Designing a minibinder for an Echinicola YbhB/YbcL protein

The starting design is a helical minibinder of 86 residues that rests its third and fourth helices against the target, a YbhB/YbcL family Raf kinase inhibitor-like protein from Echinicola. All structures and outcomes here are computed, and none comes from a binding experiment.

Target sequence: MKRHALNISCSKILKDNRIPTIYTCDGNNVNPPFKTGNLPKNTKSIAVIMEDIEMSQGESVHWLAYNIPAVGIIKENEKNCICGLNDFNKKGYTGPCPDHGLHKYLFRIYALDDFLYFYHENVSRLDVEEGIRYHIIGYGELVGYYERSEQFNLVKIAG

Starting design: GESEEEEQEEEFEELLEEFDALLEELPRYSPEKKAQMKKAIEEGRLEEAKEIIRRMQELGDPELVFELIKVVNKFMVKEDKRLRRQ

Predicted complex (target, then binder):
Amino acid sequence: MKRHALNISCSKILKDNRIPTIYTCDGNNVNPPFKTGNLPKNTKSIAVIMEDIEMSQGESVHWLAYNIPAVGIIKENEKNCICGLNDFNKKGYTGPCPDHGLHKYLFRIYALDDFLYFYHENVSRLDVEEGIRYHIIGYGELVGYYERSEQFNLVKIAG
Amino acid sequence: GESEEEEQEEEFEELLEEFDALLEELPRYSPEKKAQMKKAIEEGRLEEAKEIIRRMQELGDPELVFELIKVVNKFMVKEDKRLRRQ
């Protein structure tokens, strides 16, 4: 089924799609801001699944955020979200921190026609995916890249 | 025994007080809508409370609506734990 396309952008991720250091383990380790354009009028909430798709150790999920206000933006260091348990055992955002090389990070952003409620704590990626399954009314994504700085004698690893 | 049941009832009452405090911080919502939501929670009608929240989001204080959602979810978790212990 074709989904309504959201217009997702981040003003802090520039032409090379590099995630600024402030949003990584080498900085303030907080989520970047997003503009969520083209939201369907009946959108009730936003969900985000952030994943490292170039995983080195099988740990891929960096951020599971849901019940974000559907107001056209997701704030930097967004406080108005409920976070599931990511693959680093944190209910929150864990920024890029690759062991070596350049990693590709995918921000999947969903517009939902409802809020999500769960009967347990420590909500998993699977819980979020199942919870949104019949409520998705819009989808967009954004790709960012990150490689740790020259302070590690930068190892150039082609993706 | 009764000490576990009393503790659960105290936790429920504390959660109701938290919920009521949040409702008082909703300057844009009518007293009638606040009362409907509170009554739905008190009577365990969680689906009705969720529907009221959906309509409140349209009236636009997303930060407080978000806090109400968190409290409703806490009621769900506690009620589910209570039912499984019976």
């Amino acid at each position: 089924m074709k989904r309504h396309a959201l217009n997702i952008s981040c003003s802090k991720i520039l032409k090379d799609n590099r995630i600024p250091t402030i949003y990584t383990c080498d900085g303030n380790n907080v989520n970047p801001p997003f503009k969520t354009g083209n939201l369907p009028k009946n959108t009730k909430s936003i969900a985000v699944i952030m994943e490292d798709i170039e995983m080195s150790q099988g740990e891929s999920v960096h951020w599971l955020a849901y019940n974000i206000p559907a107001v056209g933006i997701i704030k930097e260091n967004e406080k108005n979200c409920i976070c599931g348990l990511n693959d680093f055992n944190k209910k929150g955002y864990t920024g890029p921190c690759p062991d070596h090389g350049l990693h590709k990070y995918l921000f999947r952003i969903y517009a939902l026609d409802d809020f999500l409620y769960f009967y347990h704590e420590n909500v998993s990626r699977l819980d979020v995916e199942e919870g949104i399954r019949y409520h998705i009314i819009g989808y967009g994504e954004l790709v960012g890249y990150y490689e740790r700085s020259e302070q590690f004698n930068l190892v150039k690893i082609a993706g | 025994g009764e000490s576990e049941e009393e503790e659960q009832e105290e936790e429920f009452e504390e959660l109701l007080e938290e919920f009521d405090a949040l409702l008082e911080e909703l300057p844009r919502y009518s007293p009638e809508k606040k009362a409907q939501m509170k009554k739905a929670i008190e009577e365990g009608r969680l689906e009705e409370a969720k529907e009221i929240i959906r309509r409140m989001q349209e009236l636009g204080d997303p930060e407080l609506v978000f806090e109400l959602i968190k409290v409703v979810n806490k009621f769900m978790v506690k009620e589910d734990k209570r039912l499984r212990r019976q």

The site consists mostly of target loops. Along helix 4, the binder's Pro62 lies against the target's Pro69 and Val71, and its Phe66 covers the target's Asn80, Cys81 and Ile82. Further along, the binder's Ile69, Val72, Asn73, Met76 and Val77 follow the target stretch from Phe115 to His120. Salt bridges join the binder's Arg54, Glu58 and Glu63 to the target's Asp114, Lys44 and Lys75, respectively.

Each design is made from the reference, meaning the best design so far, and is compared with it. Changes always refer to binder residues.

1. Problem: What does E58D+V72L do, shortening an acid in the loop before helix 4 and enlarging a nonpolar residue on that helix? Solution: Predicted affinity stays about level. Asp58 keeps the salt bridge that Glu58 makes with the target's Lys44, and Leu72 lies against the target's Tyr117 as valine does. Both preserve the chemistry, though small opposing effects could be hidden. The starting design remains the reference.

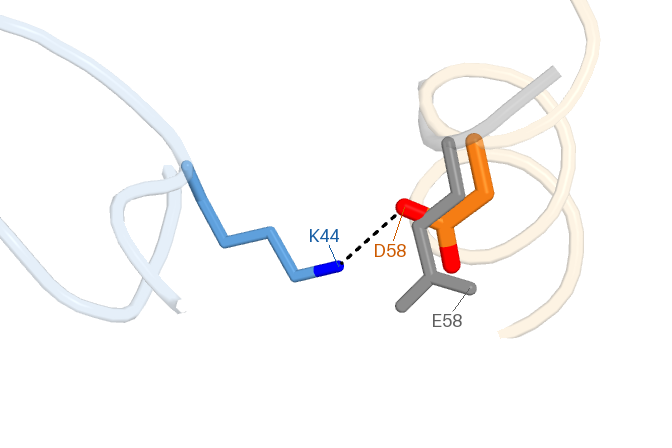
E58D beside the target's Lys44, with the old side chain gray, the new one orange and the target blue. Each close-up shows one of several predicted models, with close polar atoms joined by dashes; the description keeps to bonds found in a majority of the models.

2. Problem: How does I69V fare, taking one carbon from a side chain in the middle of helix 4? Solution: Predicted affinity rises. Valine touches the same target rings as isoleucine, Phe115 and Tyr117, so the partners alone do not explain the gain. Perhaps the shorter branched side chain lets the helix settle more comfortably while still covering these nonpolar surfaces. This design becomes the reference.

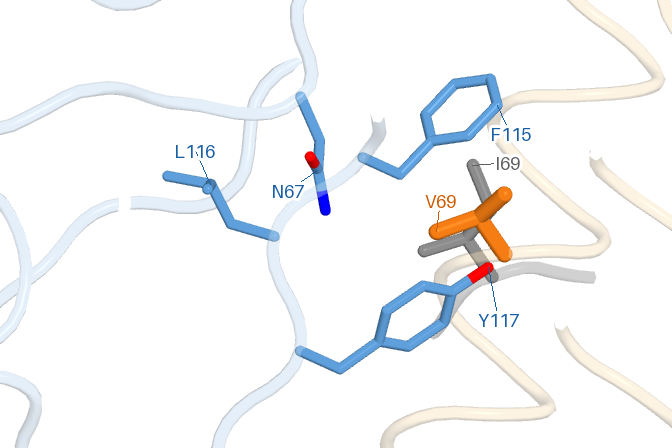
I69V with the target's Asn67, Phe115, Leu116 and Tyr117.

3. Problem: What follows from P62L, at the start of helix 4? Solution: Predicted affinity falls sharply. Proline sits against the target's Val71, whereas leucine only grazes it. Added packing of the binder's Ile53 and Arg54 on the target's Phe115 and Asp114 does not compensate. Proline suits the first turn of a helix, and its compact ring may provide both a fixed backbone and a close fit. The change is dropped.

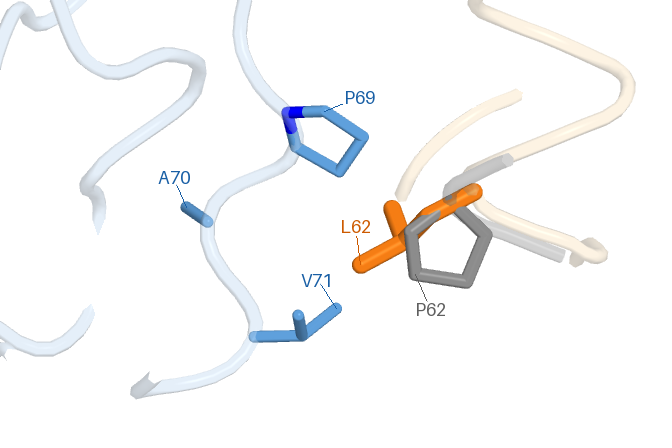
P62L with the target's Pro69, Ala70 and Val71.

4. Problem: What happens with P62F+F66T, which adds an aromatic ring at the start of helix 4 and removes one a turn later? Solution: The pair lowers predicted affinity. Phe62 reaches the target's Ala70 as well as Val71, but Thr66 keeps only the target's Asn80, giving up Cys81 and Ile82. Losing that nonpolar cover or losing the proline could be responsible, and this design cannot separate them. Since the fall is smaller than with P62L, bulk at position 62 is unlikely to be the whole story. Neither change is kept.

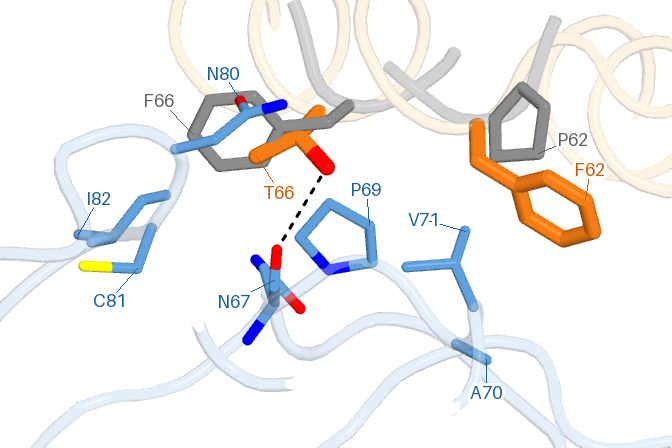
P62F+F66T with target residues including Val71, Asn80, Cys81 and Ile82.

5. Problem: What is the effect of F66Y, which adds a hydroxyl to the ring on helix 4? Solution: Predicted affinity falls. Tyrosine retains phenylalanine's contacts with the target's Asn80, Cys81 and Ile82, adds Asn67, and forms a hydrogen bond to the Cys81 backbone. The contacts thus do not account for the loss. One possibility is that taking the hydroxyl out of water costs more than the new bond repays. Phe66 stays.

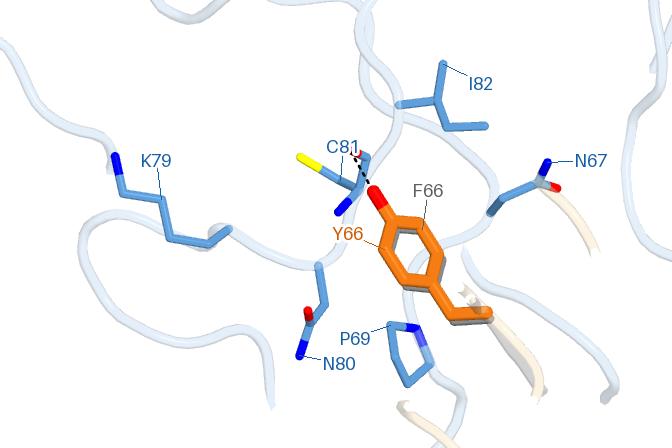
F66Y with target residues including Asn67, Asn80, Cys81 and Ile82.

6. Problem: How does R54S+V72L compare, pairing a small polar residue on helix 3 with leucine on helix 4? Solution: Predicted affinity goes up. Arg54's salt bridge to the target's Asp114 gives way to a hydrogen bond from Ser54, which also makes a backbone hydrogen bond with the target's Lys44. Position 72 remains against the target's Tyr117. Elsewhere, the binder's Ile53 engages the target's Lys44 and Phe115, and its Glu47 bonds to Tyr119, while its Gln57 leaves Lys44 and its Val77 leaves Tyr119. Helix 3 may be seating differently, but this design cannot credit either change alone. Both enter the new reference.

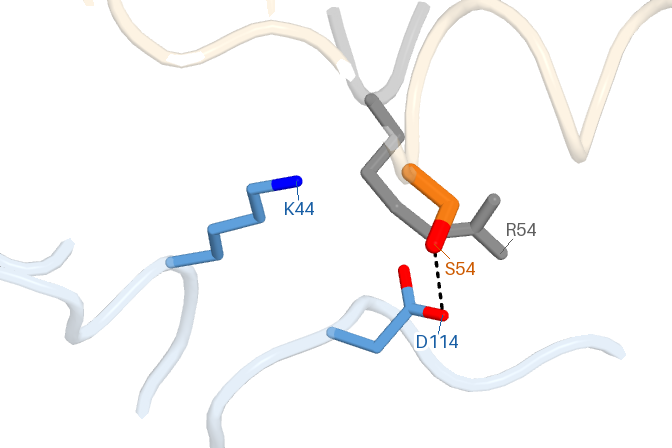
R54S with the target's Lys44 and Asp114.

7. Problem: What comes of L46I+D61G, in helix 3 and the loop after it? Solution: There is a large fall in predicted affinity. Neither position holds a lasting target contact, before or after. Yet the binder's Glu47 loses the target's Tyr119, and its Ile53 loses Lys44 and Phe115, as its Gln57 returns to Lys44. Isoleucine favors helices less than leucine does, and glycine loosens a backbone, so either might disturb how the binder presents its surface. The reference is unchanged.

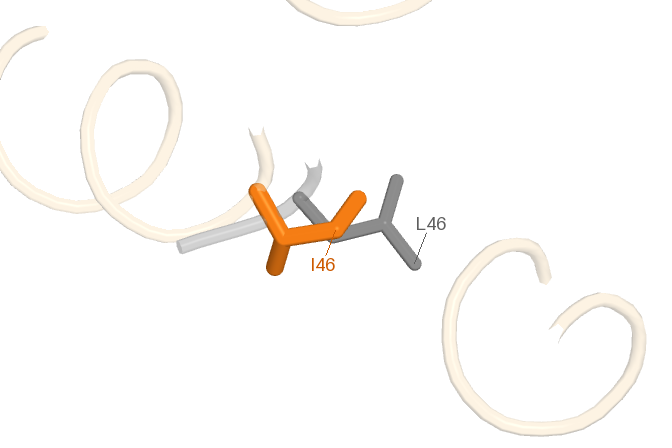
L46I, with no target residue near enough to draw.

8. Problem: Where does P27K+V69A lead, replacing a loop proline and trimming a helix 4 side chain? Solution: Predicted affinity drops. Position 27 stays clear of the target with either residue, and Ala69 still meets the target's Phe115 and Tyr117. The binder's Ile53, Met56 and Leu59 all lose their hold on the target's Lys44. Thinner packing or a looser loop could be the cause, and the pair is set aside.

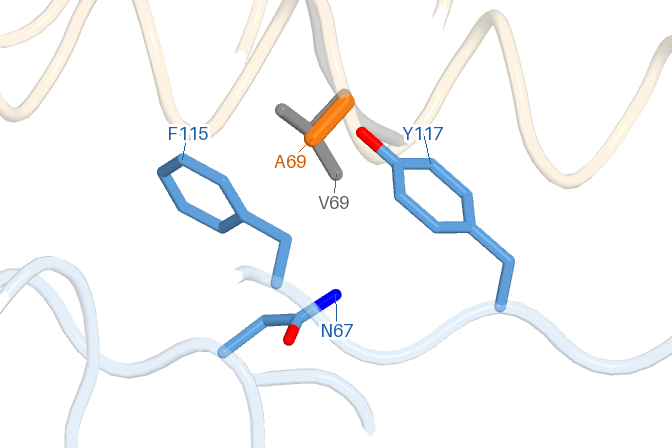
V69A with the target's Asn67, Phe115 and Tyr117.

9. Problem: What does V69A do alone? Solution: Predicted affinity falls, so this change needs no help from P27K to cause a loss. Alanine touches the target's Phe115 and Tyr117 as valine does, but the same contacts with the target's Lys44 disappear. With isoleucine and alanine both behind valine, the likely explanation is a space of particular size, which a lone methyl group underfills. Val69 stays.

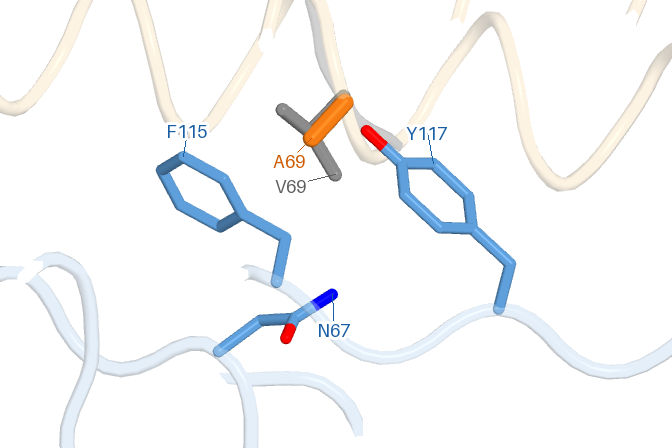
V69A beside the target's Asn67, Phe115 and Tyr117.

10. Problem: How does V77I fare, adding a carbon toward the far end of helix 4? Solution: Predicted affinity hardly moves. Both side chains rest against the target's His120 and Glu121. This polar edge of the site seems to have room for the extra carbon without rewarding it. The reference keeps valine.

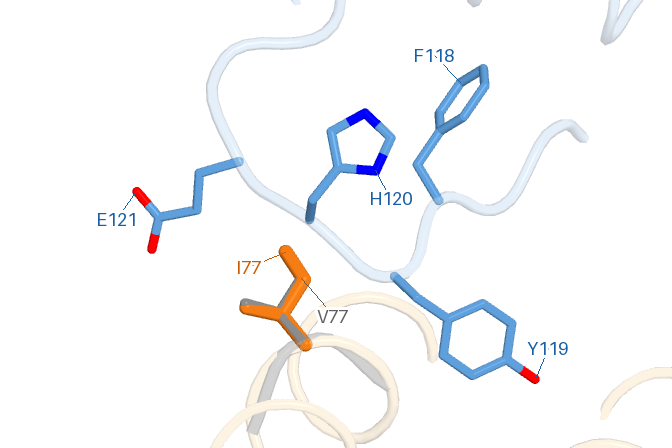
V77I with the target's Phe118, Tyr119, His120 and Glu121.

11. Problem: What results from S30P+L46I, one change in a loop and one in helix 3? Solution: Predicted affinity falls steeply. Neither the old nor the new residues engage the target consistently. As in design 7, the binder's Glu47 loses the target's Tyr119, and its Ile53 loses Lys44 and Phe115. The shared L46I is therefore a suspect, perhaps through altered packing within the binder, but it is never tested alone. Both changes are discarded.

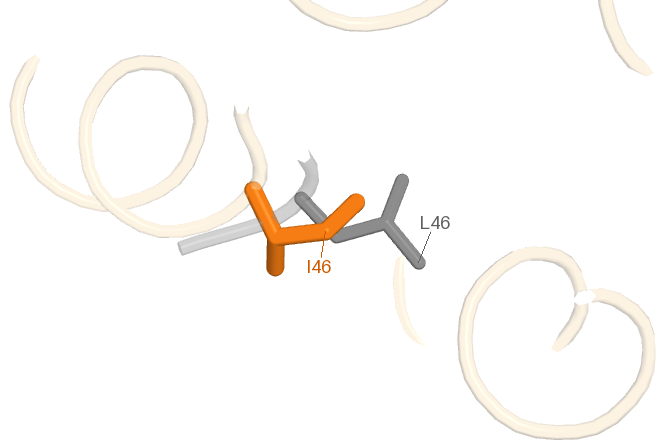
L46I, shown without target residues because none is close.

12. Problem: What about Q57A+V69A, placing alanine both in the loop after helix 3 and on helix 4? Solution: Predicted affinity is lower. Gln57 has no lasting target contact in the reference, whereas Ala57 lies against the target's Lys44 and Phe115. Position 69 keeps the target's Phe115 and Tyr117. The binder's Ser54 loses its bond to the target's Asp114, and its Glu47 loses Tyr119. Because V69A already causes a fall by itself, the part played by Q57A is unclear here. The reference stands.

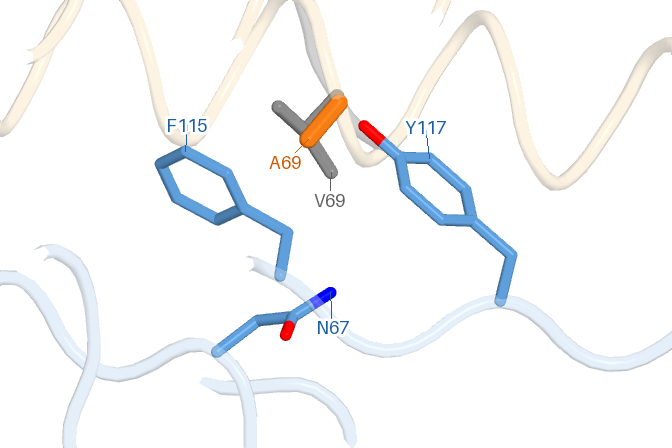
V69A near the target's Asn67, Phe115 and Tyr117.

13. Problem: What is the effect of E67Q, which removes a negative charge from helix 4? Solution: Predicted affinity is essentially unchanged. Glutamate and glutamine both just brush the target's Asn80, so the charge probably has little to do here. The binder's Val77 loses contact with the target's His120 at no evident cost. The change is not adopted.

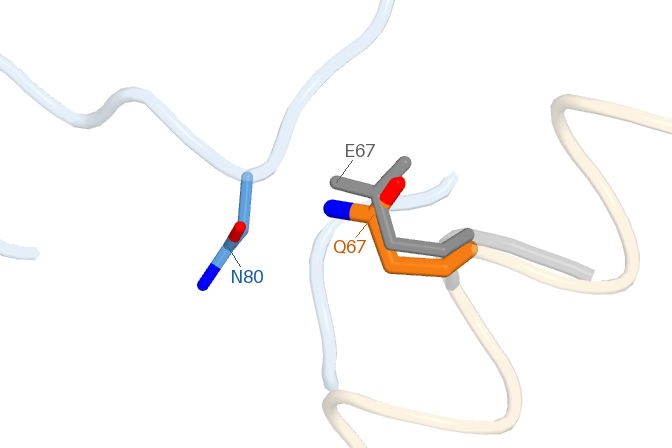
E67Q with the target's Asn80.

14. Problem: How does Q57A fare by itself? Solution: It lowers predicted affinity. Unlike glutamine, alanine settles against the target's Lys44 and Phe115, and the binder's Ser54 and Glu58 gain a hydrogen bond and a salt bridge to Lys44. But the binder's Ile53 and Met56 lose their backbone hydrogen bonds to that lysine, and Ser54 lets go of the target's Asp114. The rearranged loop appears to give up more than it gains. Gln57 stays.

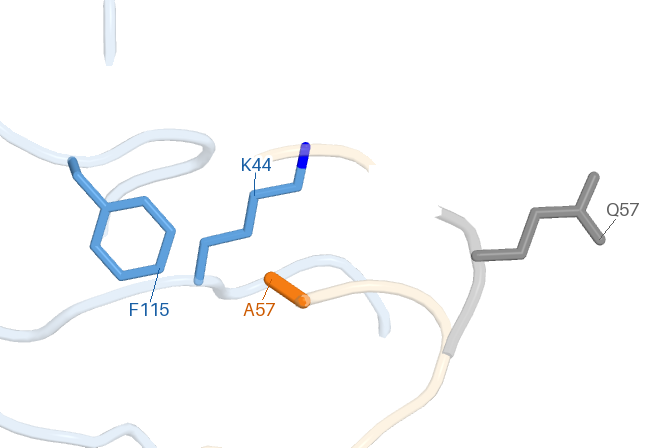
Q57A with the target's Lys44 and Phe115, the old binder laid onto the new pose.

15. Problem: What does E24D do, shortening an acidic side chain in helix 1? Solution: Predicted affinity holds roughly steady. Neither residue maintains a target contact, and the only difference at the interface is that the binder's Val77 parts from the target's His120. A change that conserves charge this far from the site appears to be tolerated. The reference remains as it is.

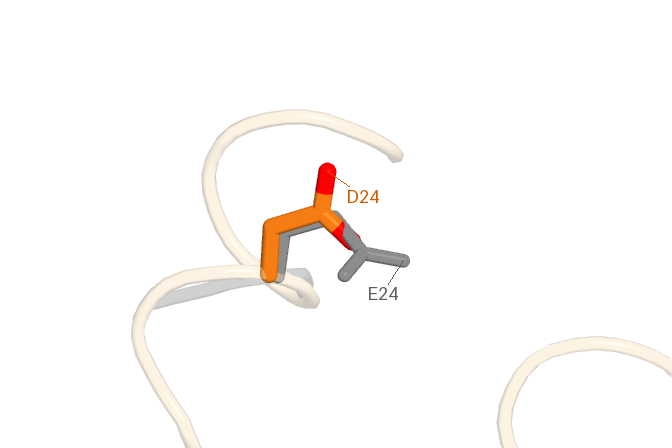
E24D, with no target residue within drawing distance.

16. Problem: What does F19V do, exchanging an aromatic ring in helix 1 for a small branched side chain? Solution: Predicted affinity falls a long way. Position 19 has no regular target partner in either design, yet the binder's Ile53, Met56 and Leu59 lose the target's Lys44, which now meets the binder's Gln57. Phe19 plausibly belongs to the binder's core, where a cavity could shift the helices that do the binding. Phenylalanine is retained.

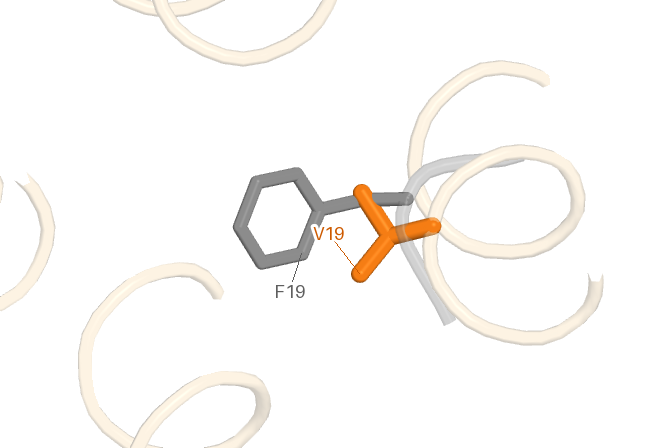
F19V, with no target residue close enough to show.

17. Problem: What happens with L72V, which restores the starting residue on helix 4? Solution: Predicted affinity declines. Valine still touches the target's Tyr117, but the binder's Ile53 and Leu59 lose the target's Lys44, and its Val77 loses Glu121. This isolates a benefit of leucine in the present reference, perhaps from its longer reach or greater liking for helices. Design 1 shows no net gain with the same leucine, so the benefit may depend on the surrounding residues. Leu72 stays.

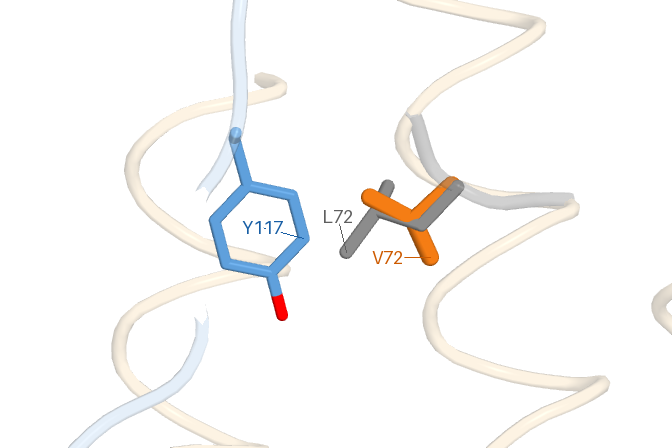
L72V with the target's Tyr117.

18. Problem: How does V69R fare, putting a long, charged side chain in the middle of helix 4? Solution: Predicted affinity falls heavily. Valine nestles against the target's Phe115 and Tyr117, but with arginine the complex cannot be modelled reliably, so no new contacts can be described. A spot that prefers valine even to isoleucine probably lacks room for arginine, and burying its charge would be costly. The change is rejected.

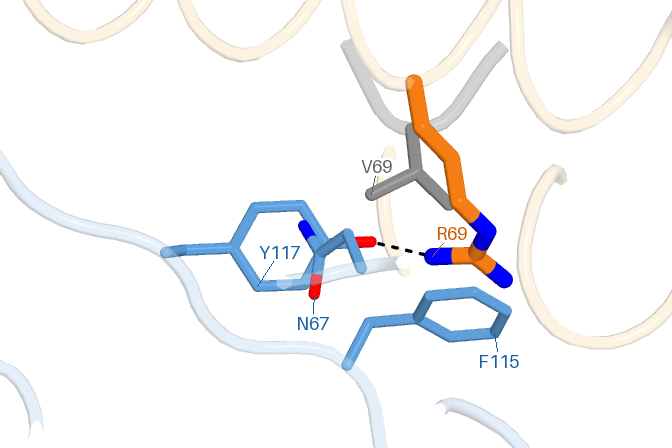
V69R with the target's Asn67, Phe115 and Tyr117.

The best design overall is design 6, which carries R54S+I69V+V72L relative to the start. Its predicted affinity is far higher than the starting design's, and its interface is modelled with confidence.

Final design: GESEEEEQEEEFEELLEEFDALLEELPRYSPEKKAQMKKAIEEGRLEEAKEIISRMQELGDPELVFELVKVLNKFMVKEDKRLRRQ

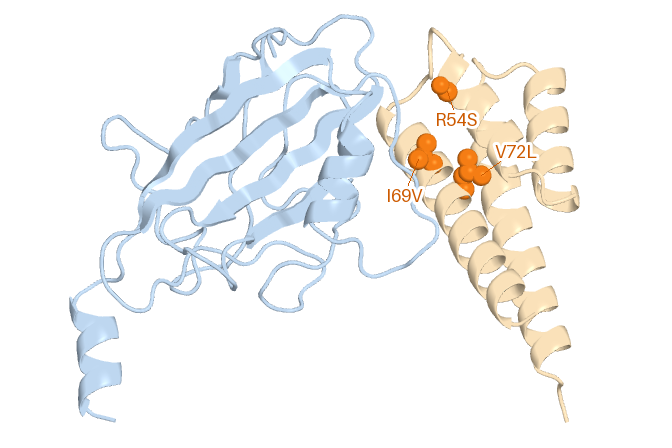
The whole final complex, with the target pale blue, the binder pale orange and the side chains that differ from the start as orange spheres.

What does this target want from a binder? The predictions favor nonpolar side chains of well-matched size along helix 4: valine at 69 against the target's Phe115 and Tyr117, leucine at 72 against Tyr117, phenylalanine at 66 over Asn80, Cys81 and Ile82, and proline at 62 against Val71. Position 77 accepts valine or isoleucine.

Around this center, the favored design makes backbone hydrogen bonds from its Ile53, Ser54 and Met56 to the target's Lys44. Its small, polar Ser54 also bonds to the target's Asp114, though the serine's own contribution is not isolated. The binder's Glu47, Glu63, Asn73 and Lys81 make polar links to the target's Tyr119, Lys75, Phe118 backbone and Glu121, respectively, and are untested by changes.

The predictions disfavor alanine or arginine at 69, leucine at 62, tyrosine at 66 and alanine at 57, even where these bring new contacts. They also favor keeping Phe19 and, less certainly, Leu46, which seem to support the interface from within the binder.